# Nanobody replacements against a Chryseobacterium YD repeat-containing protein

The target is a YD repeat-containing protein from Chryseobacterium.

Target sequence: MNISYYDFQNLTDRQTQYELVLTHGRIISERMVSQSRYVLYEISNFSVELIYDNMHNKIIGMNLFEKHSSYR

Starting nanobody, numbered sequentially along the chain: QVQLVESGGGPVEAGGSLRLSCAASGRGLEDYVIAWFRQAPGKEREFLSVLGWSGLILSIADSVKGRFTMSRDPAKITVYLQMNGLKPEDTAVYYCAAGPLVLYRGRTRPSAYADWGQGTQVTVSS

The predicted pose of the binder on its target:
């Protein structure tokens, strides 16, 4: 999939953003913080971090990074 | 858990069209993807297409691309499979299936889906 950071950021529907990340994203890293799981995905030339509620198997947040990155 | 009921199957002549419906019920439906599969006698279940809650078609099999499409009516919690240009080889039992979005990785195998309907028969005559 080839989508620019700006085009992704300008999607107004958060559910569409989640679906694109989970369909086309490549997992770079995972980390646990408290009761949440943070998963970093690579998409085209940018990164998206999805934040999961482990108890309910649900996405509760998202962070965008214009360049590929790795976090701890 | 998602409950699924297919309908709309039946006999149809080659070249004809048919629209299948999949009625979904359950909590948190926005957290699921809905897929269509089919199974001809003596064959494994074949992936056809998968749709997200947003209405985005996340994947569609090359064998039906251009002839089949998916859509949904969120007000009725119904997912449709529109089948055009039907051929005798499309004869099969058609199933809808649901799997959690967060576990979806472009997987087209039946094992990726936890909830299944009972199926609806489509028979295409020459």
């Amino acid at each position: 999939m080839n989508i620019s950071y700006y085009d992704f950021q300008n999607l107004t529907d958060r559910q569409t953003q989640y679906e694109l990340v989970l369909t086309h994203g490549r997992i770079i890293s995972e980390r646990m913080v408290s009761q949440s799981r943070y998963v970093l995905y690579e998409i085209s030339n940018f990164s998206v971090e999805l934040i999961y509620d482990n108890m309910h198997n649900k996405i509760i947040g998202m962070n965008l990074f214009e360049k590929h990155s790795s976090y701890r | 858990q998602v409950q699924l009921v297919e309908s709309g199957g039946g006999p149809v002549e080659a070249g004809g069209s048919l629209r299948l419906s999949c009625a979904a019920s359950g909590r948190g439906l926005e957290d699921y993807v809905i897929a269509w599969f089919r199974q001809a006698p003596g064959k494994e279940r074949e992936f056809l297409s998968v749709l997200g809650w947003s209405g985005l078609i996340l994947s569609i099999a090359d064998s039906v691309k251009g002839r089949f499409t998916m859509s949904r009516d969120p007000a009725k919690i119904t997912v449709y499979l529109q089948m055009n240009g039907l051929k005798p080889e499309d004869t099969a039992v058609y199933y809808c299936a649901a799997g959690p979005l967060v576990l979806y990785r472009g997987r087209t195998r039946p094992s990726a889906y936890a909830d299944w309907g009972q199926g609806t028969q489509v028979t295409v005559s020459s």

All structures here are predicted, and the outcomes are computed from their interfaces rather than measured.

## Ser54Phe and Leu56Glu

The first mutant places an aromatic ring and an acid in the nanobody's CDR2 loop. The original contacts are unknown because the starting design, the current lead, cannot be placed reliably on the target. The pair is expected to reduce affinity. The mutant's placement is also uncertain, so no contact explains the loss.

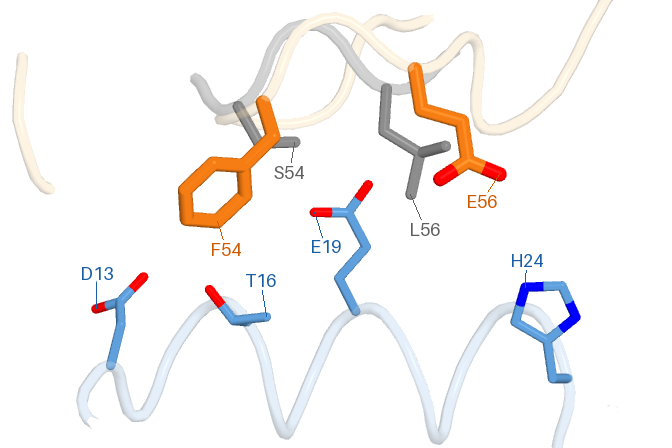
Ser54Phe and Leu56Glu near target Asp13, Thr16, Glu19 and His24, with the old binder laid onto the new pose, old side chains gray, new ones orange and target residues blue. These views use one predicted model apiece and draw its polar contacts as dashes; a bond that most other predictions lack is treated as absent in the text.

## Ser54Gln and Leu58Ile

In CDR2, Ser54 becomes a longer amide and Leu58 its β-branched isomer. This mutant scores below the current lead. No dependable pose emerges, and the two effects cannot be separated.

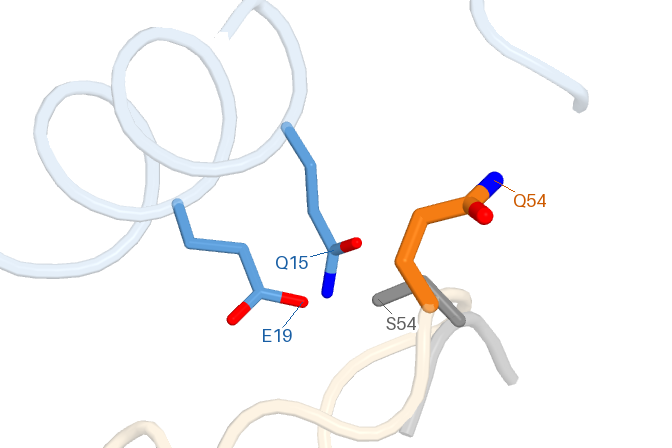
Ser54Gln near target Gln15 and Glu19, with the old binder laid onto the new pose.

## Leu103Ile and Ala112Gly

These CDR3 replacements shift a branch at position 103 and remove a methyl group at 112. Predicted affinity is essentially unchanged. The binding mode stays unresolved, and neither is kept.

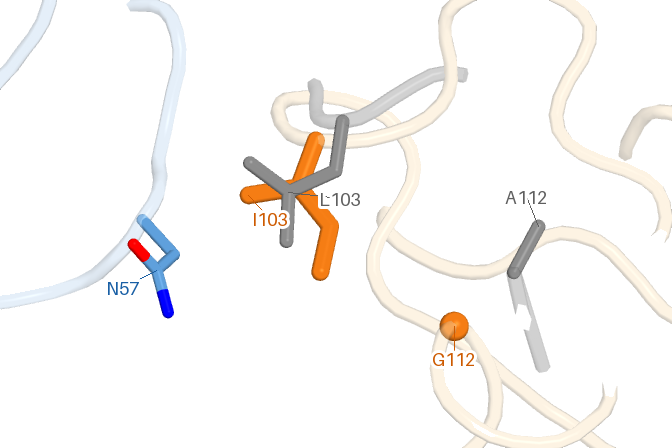
Leu103Ile and Ala112Gly, shown with target Asn57.

## Ser54Arg and Leu56Gly

CDR2 receives a long, positive side chain at position 54 and loses the side chain at 56. The result scores below the current lead. Crowding or lost hydrophobic surface could be responsible, but there is no reliable pose to support either idea.

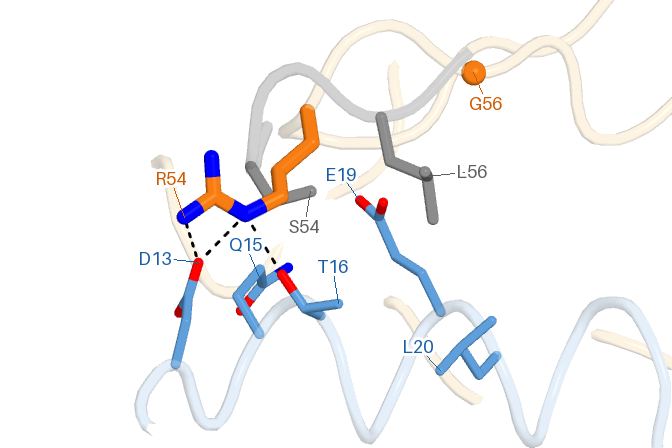
Ser54Arg and Leu56Gly with target Asp13, Gln15, Thr16, Glu19 and Leu20.

## Glu30Gln

Glu30 in CDR1 gives way to a neutral amide of similar size. The mutant scores about level with the current lead and is not retained. This charge seems to matter little while the pose remains unsettled.

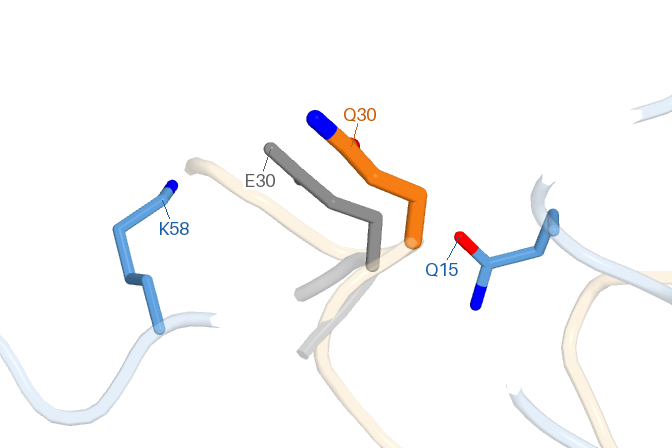
Glu30Gln with target Gln15 and Lys58.

## Leu101Arg and Tyr104Phe

In CDR3, a charge replaces hydrophobic Leu101, and Tyr104 loses its hydroxyl. Together they are expected to reduce affinity. The complex is too uncertain to show which is responsible.

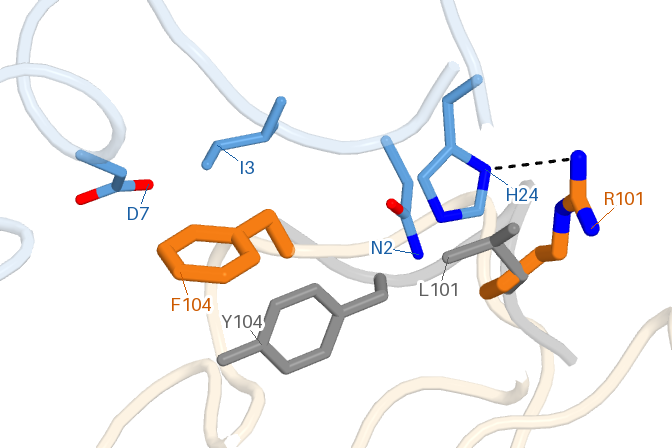
Leu101Arg and Tyr104Phe with target Asn2, Ile3, Asp7 and His24, the old binder overlaid on the new pose.

## Leu101Arg and Val102Leu

The same arginine is now paired with a larger aliphatic neighbor in CDR3. This combination also scores below the current lead, again without a defined pose. The shared arginine is a plausible cause, although it is not tested alone.

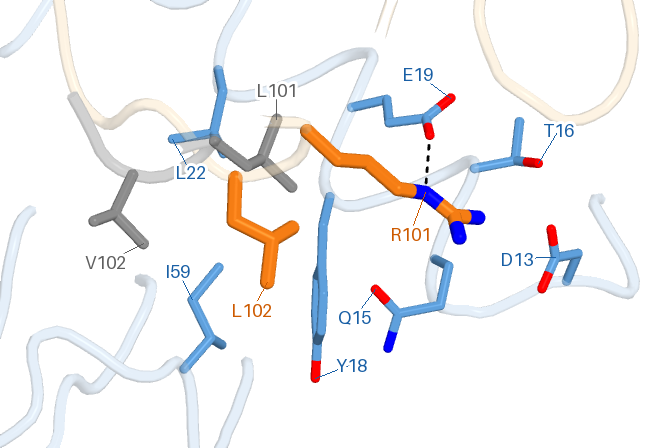
Leu101Arg and Val102Leu with target residues including Tyr18, Glu19, Leu22 and Ile59.

## Leu58Met and Arg105Gly

Leu58 in CDR2 becomes an unbranched methionine, and Arg105 in CDR3 becomes glycine; neither old residue has assignable contacts. The pair is expected to enhance affinity, and this mutant becomes the current lead.

The nanobody now adopts a credible pose. Met58 rests against Glu19 on a target helix, while Gly105 makes no consistent contact. A flexible side chain may fit the helix better, or removing a bulky charge may let CDR3 settle, but neither replacement can be credited alone.

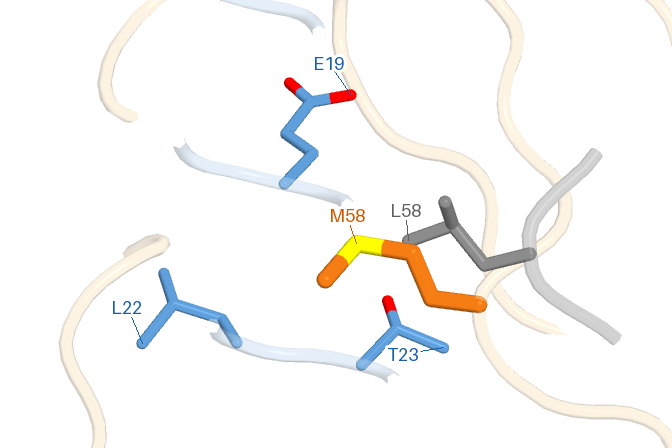
Leu58Met with target Glu19, Leu22 and Thr23.

## Trp53Tyr and Leu56Ile

In CDR2, Trp53 lies against target Gln15 and forms a backbone hydrogen bond to target Glu19, while Leu56 covers target Glu19 and Leu20. With tyrosine and isoleucine in their places, the mutant scores above the current lead, and both are carried forward.

Tyr53 keeps the backbone bond without the Gln15 packing, and Ile56 keeps both partners. Binder Met58 shifts from target Glu19 to Leu22. That more hydrophobic pairing suggests a better-seated loop, though either replacement could cause it.

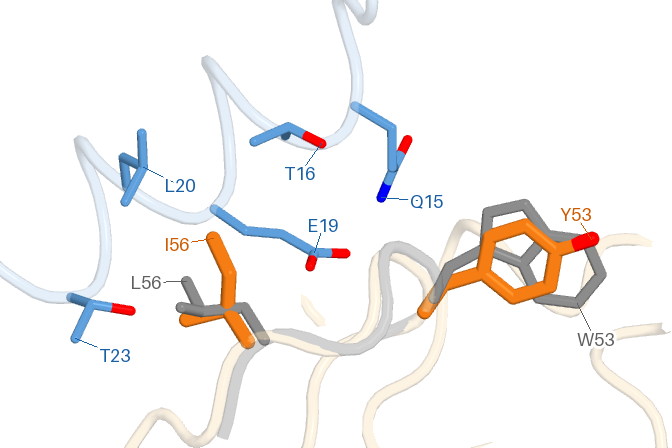
Trp53Tyr and Leu56Ile with target Gln15, Thr16, Glu19, Leu20 and Thr23.

## Glu30Asp and Tyr53Lys

Binder Glu30 and Tyr53 make backbone hydrogen bonds to target Gln15 and Glu19, respectively. Shortening the first to aspartate and changing the second to lysine is expected to reduce affinity sharply.

Asp30 only grazes Gln15, while Lys53 lies against it and keeps the Glu19 bond. Elsewhere, binder Asp31 loses its salt bridge to target Lys58, and binder Ser54 and Val102 lose their packing with target Gln15 and Tyr52. New contacts from binder Met58, Leu101 and Leu103 apparently fail to compensate.

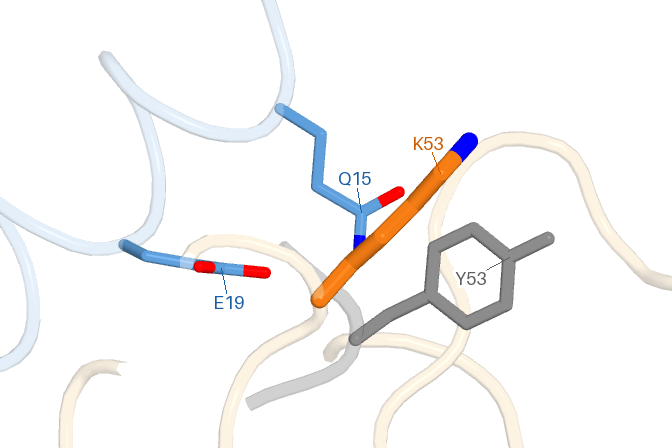
Tyr53Lys with target Gln15 and Glu19.

## Gly55Arg and Met58His

Within CDR2, Gly55 sits at the edge of target Glu19, and Met58 leans on target Leu22. The mutant carrying arginine and histidine here scores far below the current lead.

Arg55 hardly engages Glu19 despite their opposite charges, and His58 has no stable partner. Some contacts form elsewhere, but hydrogen bonds from binder Glu30, Ser54 and Val102 to target Gln15, Glu19 and Asn57 disappear. The penalty probably reflects this wider disturbance along with the lost hydrophobic contact.

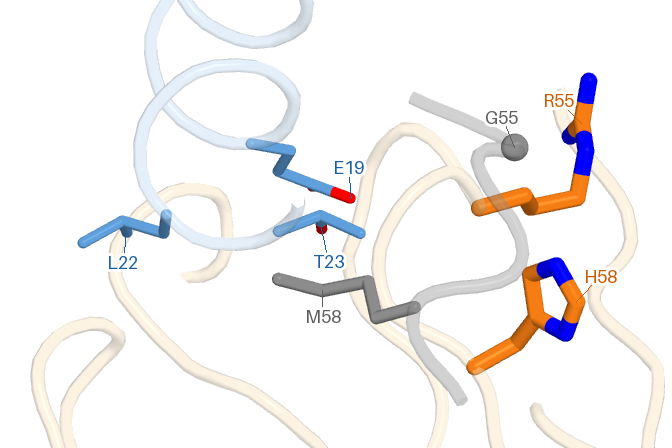
Gly55Arg and Met58His with target Glu19, Leu22 and Thr23.

## Ser54Gly and Ile57Pro

Binder Ser54 fits against target Gln15 and Thr16 and hydrogen-bonds to Glu19 through both backbone and side chain. Nearby, binder Ile57 just brushes target Thr23. Replacing them with glycine and proline brings a large drop in predicted affinity, and the pose becomes unreliable. Glycine removes the bonding hydroxyl and proline restricts the backbone, so either could unseat CDR2.

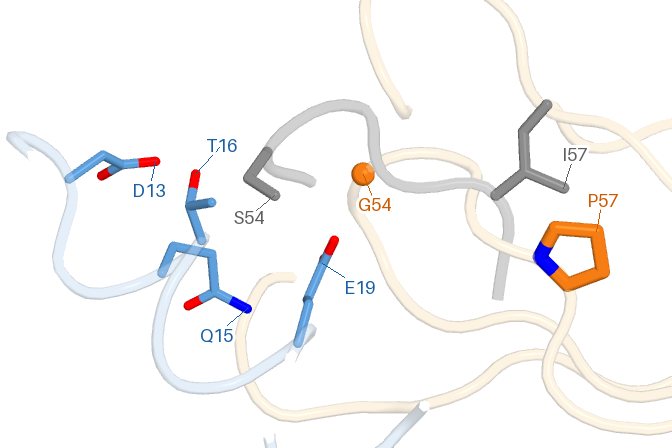
Ser54Gly and Ile57Pro with target Asp13, Gln15, Thr16 and Glu19.

## Gly52Ser and Tyr53Phe

Binder Gly52, in marginal contact with target Glu19, gains a side chain, while Tyr53, backbone-bonded to that glutamate, loses its hydroxyl. This mutant scores far below the current lead and has no trustworthy placement. The loop may need glycine's small size or the tyrosine hydroxyl, but the earlier contacts establish neither.

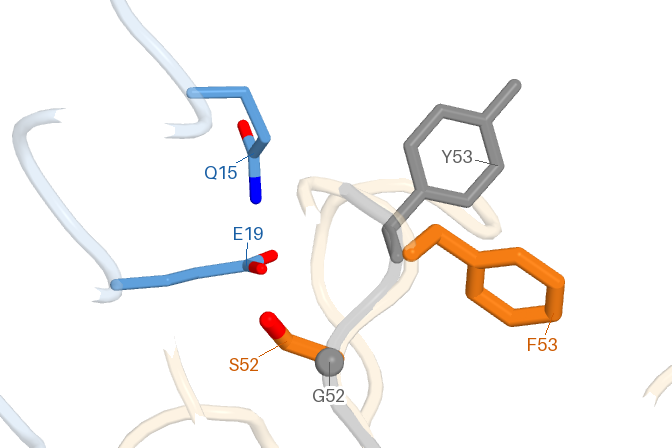
Gly52Ser and Tyr53Phe near target Gln15 and Glu19, with the mutant laid onto the earlier design's pose.

## Tyr53Leu

Binder Tyr53, which bonds to target Glu19 through its backbone, changes alone to leucine. The replacement is expected to reduce affinity greatly, and a clear binding mode is lost. Leucine could make the same bond, so the side chain evidently matters, perhaps by supporting the shape of CDR2.

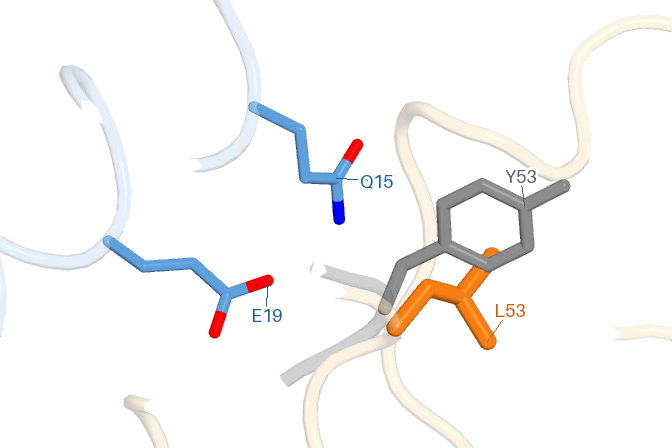
Tyr53Leu with target Gln15 and Glu19.

## Ser54Asn

Asparagine replaces the CDR2 serine that contacts target Gln15, Thr16 and Glu19. The mutant falls far below the current lead and can no longer be positioned with confidence. Polarity alone seems insufficient: the site probably depends on serine's size and the exact reach of its hydroxyl.

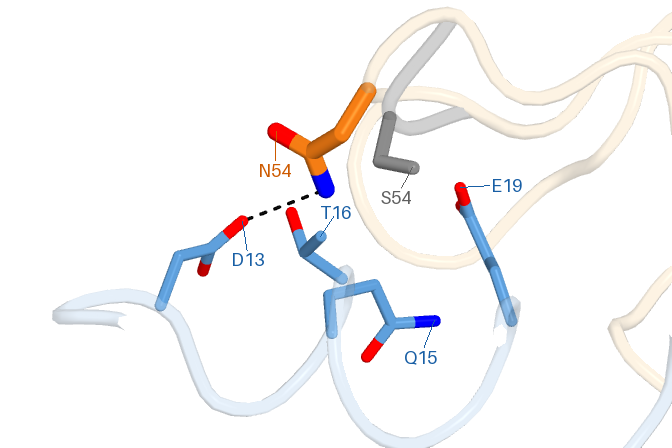
Ser54Asn with target Asp13, Gln15, Thr16 and Glu19.

## Tyr104Phe

Tyr104 in CDR3 lies against Arg37 on a target strand and hydrogen-bonds to it. Removing its hydroxyl is expected to enhance affinity, making this mutant the current lead.

Phe104 gives up the hydrogen bond but retains the Arg37 packing and adds contact with target Tyr52. A snugger aromatic fit appears to outweigh the bond. The earlier loss with Leu101Arg and Tyr104Phe may therefore stem from the arginine, although the background differs.

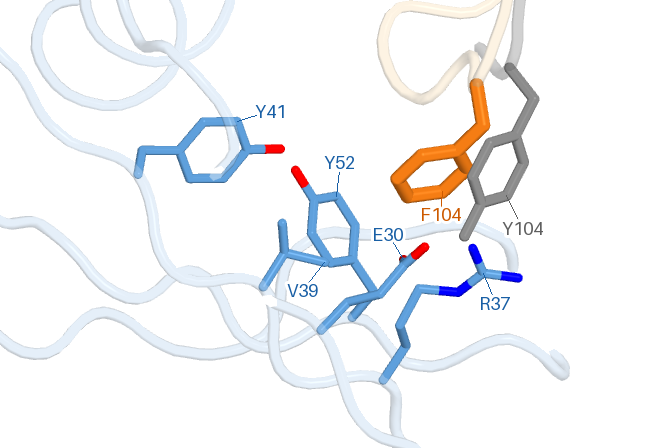
Tyr104Phe with target Glu30, Arg37, Val39, Tyr41 and Tyr52.

## Gly105Arg and Ala112Gly

Neither Gly105 nor Ala112 in CDR3 contacts the target consistently. Restoring arginine at 105 while trimming 112 to glycine yields a mutant that scores below the current lead.

Arg105 merely skims target Ile27. Binder Met58 and Leu101 gain contact with target Glu19, but binder Phe104 loses target Arg37 and Tyr52, and binder Val102 loses its backbone bond to target Asn57. The effect is likely indirect, through a change in CDR3 shape.

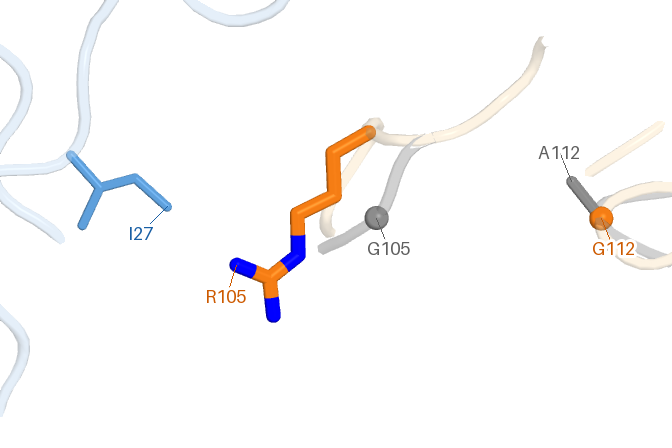
Gly105Arg and Ala112Gly with target Ile27, the old binder overlaid on the new pose.

## Gly105Arg and Arg107Tyr

Arginine again replaces the noncontacting Gly105, and tyrosine replaces binder Arg107, which lightly touches target Leu22. The pair is expected to reduce affinity.

Arg105 approaches the like-charged target Arg37, and Tyr107 finds no lasting contact. The same Val102 bond and Phe104 packing are lost. Repulsion may contribute here, but displacement of CDR3 would better account for both mutants that restore Arg105.

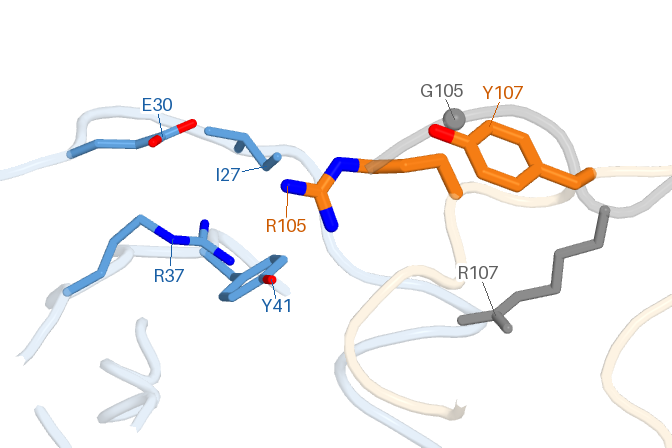
Gly105Arg and Arg107Tyr with target Ile27, Glu30, Arg37 and Tyr41, the old binder overlaid on the new pose.

## Ser54Thr and Met58Leu

Binder Ser54, held against target Gln15, Thr16 and Glu19, gains a methyl group, and binder Met58, resting on target Leu22, reverts to leucine. The mutant scores far below the current lead, with no convincing pose. Branching at either position may spoil the fit against the helix.

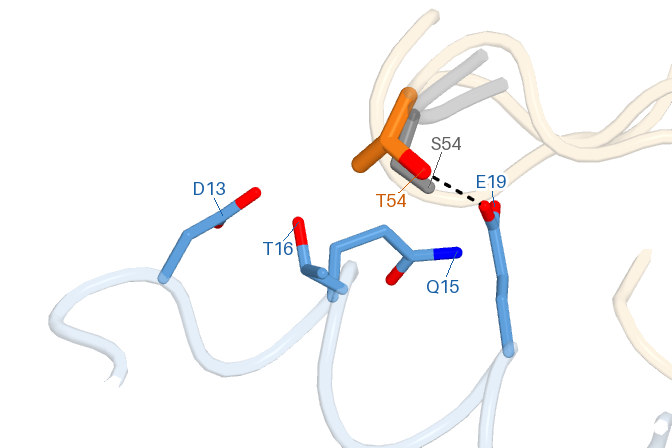
Ser54Thr with target Asp13, Gln15, Thr16 and Glu19.

## The resulting design and what the target favors

The best design is the Tyr104Phe mutant, which also carries Trp53Tyr, Leu56Ile, Leu58Met and Arg105Gly. It scores far above the start, and its interface is predicted with moderate confidence.

Final sequence: QVQLVESGGGPVEAGGSLRLSCAASGRGLEDYVIAWFRQAPGKEREFLSVLGYSGIIMSIADSVKGRFTMSRDPAKITVYLQMNGLKPEDTAVYYCAAGPLVLFGGRTRPSAYADWGQGTQVTVSS

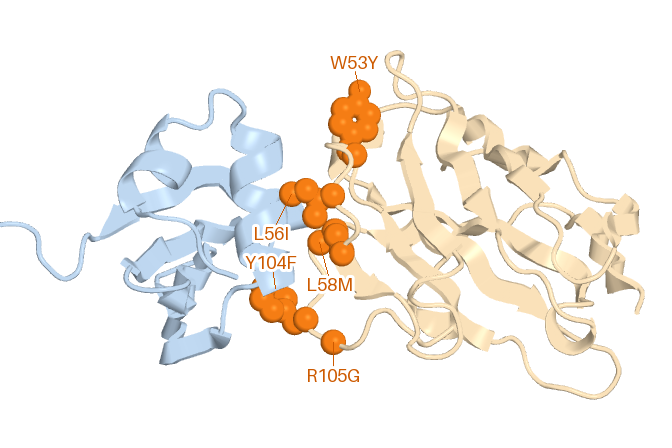
The final complex, with the target pale blue, the binder pale orange and side chains that differ from the start as orange spheres.

Along the target helix, the predictions favor a small hydroxyl side chain, binder Ser54, bonded to target Glu19, with aromatic Tyr53 beside it against target Gln15. Hydrophobic binder residues complete this patch: Ile56 covers target Glu19 and Leu20, while Met58 and Leu101 meet target Leu22.

On the target strands, they favor nonpolar CDR3 side chains. Compact Val102 nestles among target Tyr52, Asn57, Lys58 and Ile59, with a backbone bond to Asn57, and the Phe104 ring contacts target Arg37 and Tyr52. From CDR1, acidic Asp31 pairs with target Lys58, and the Glu30 backbone bonds to target Gln15.

The predictions most directly disfavor leucine at binder position 53 and asparagine at 54. Paired replacements also argue, less conclusively, against other changes to Tyr53 or Ser54, against replacing Met58 or the glycines at 52 and 55, and against arginine at 101 or 105.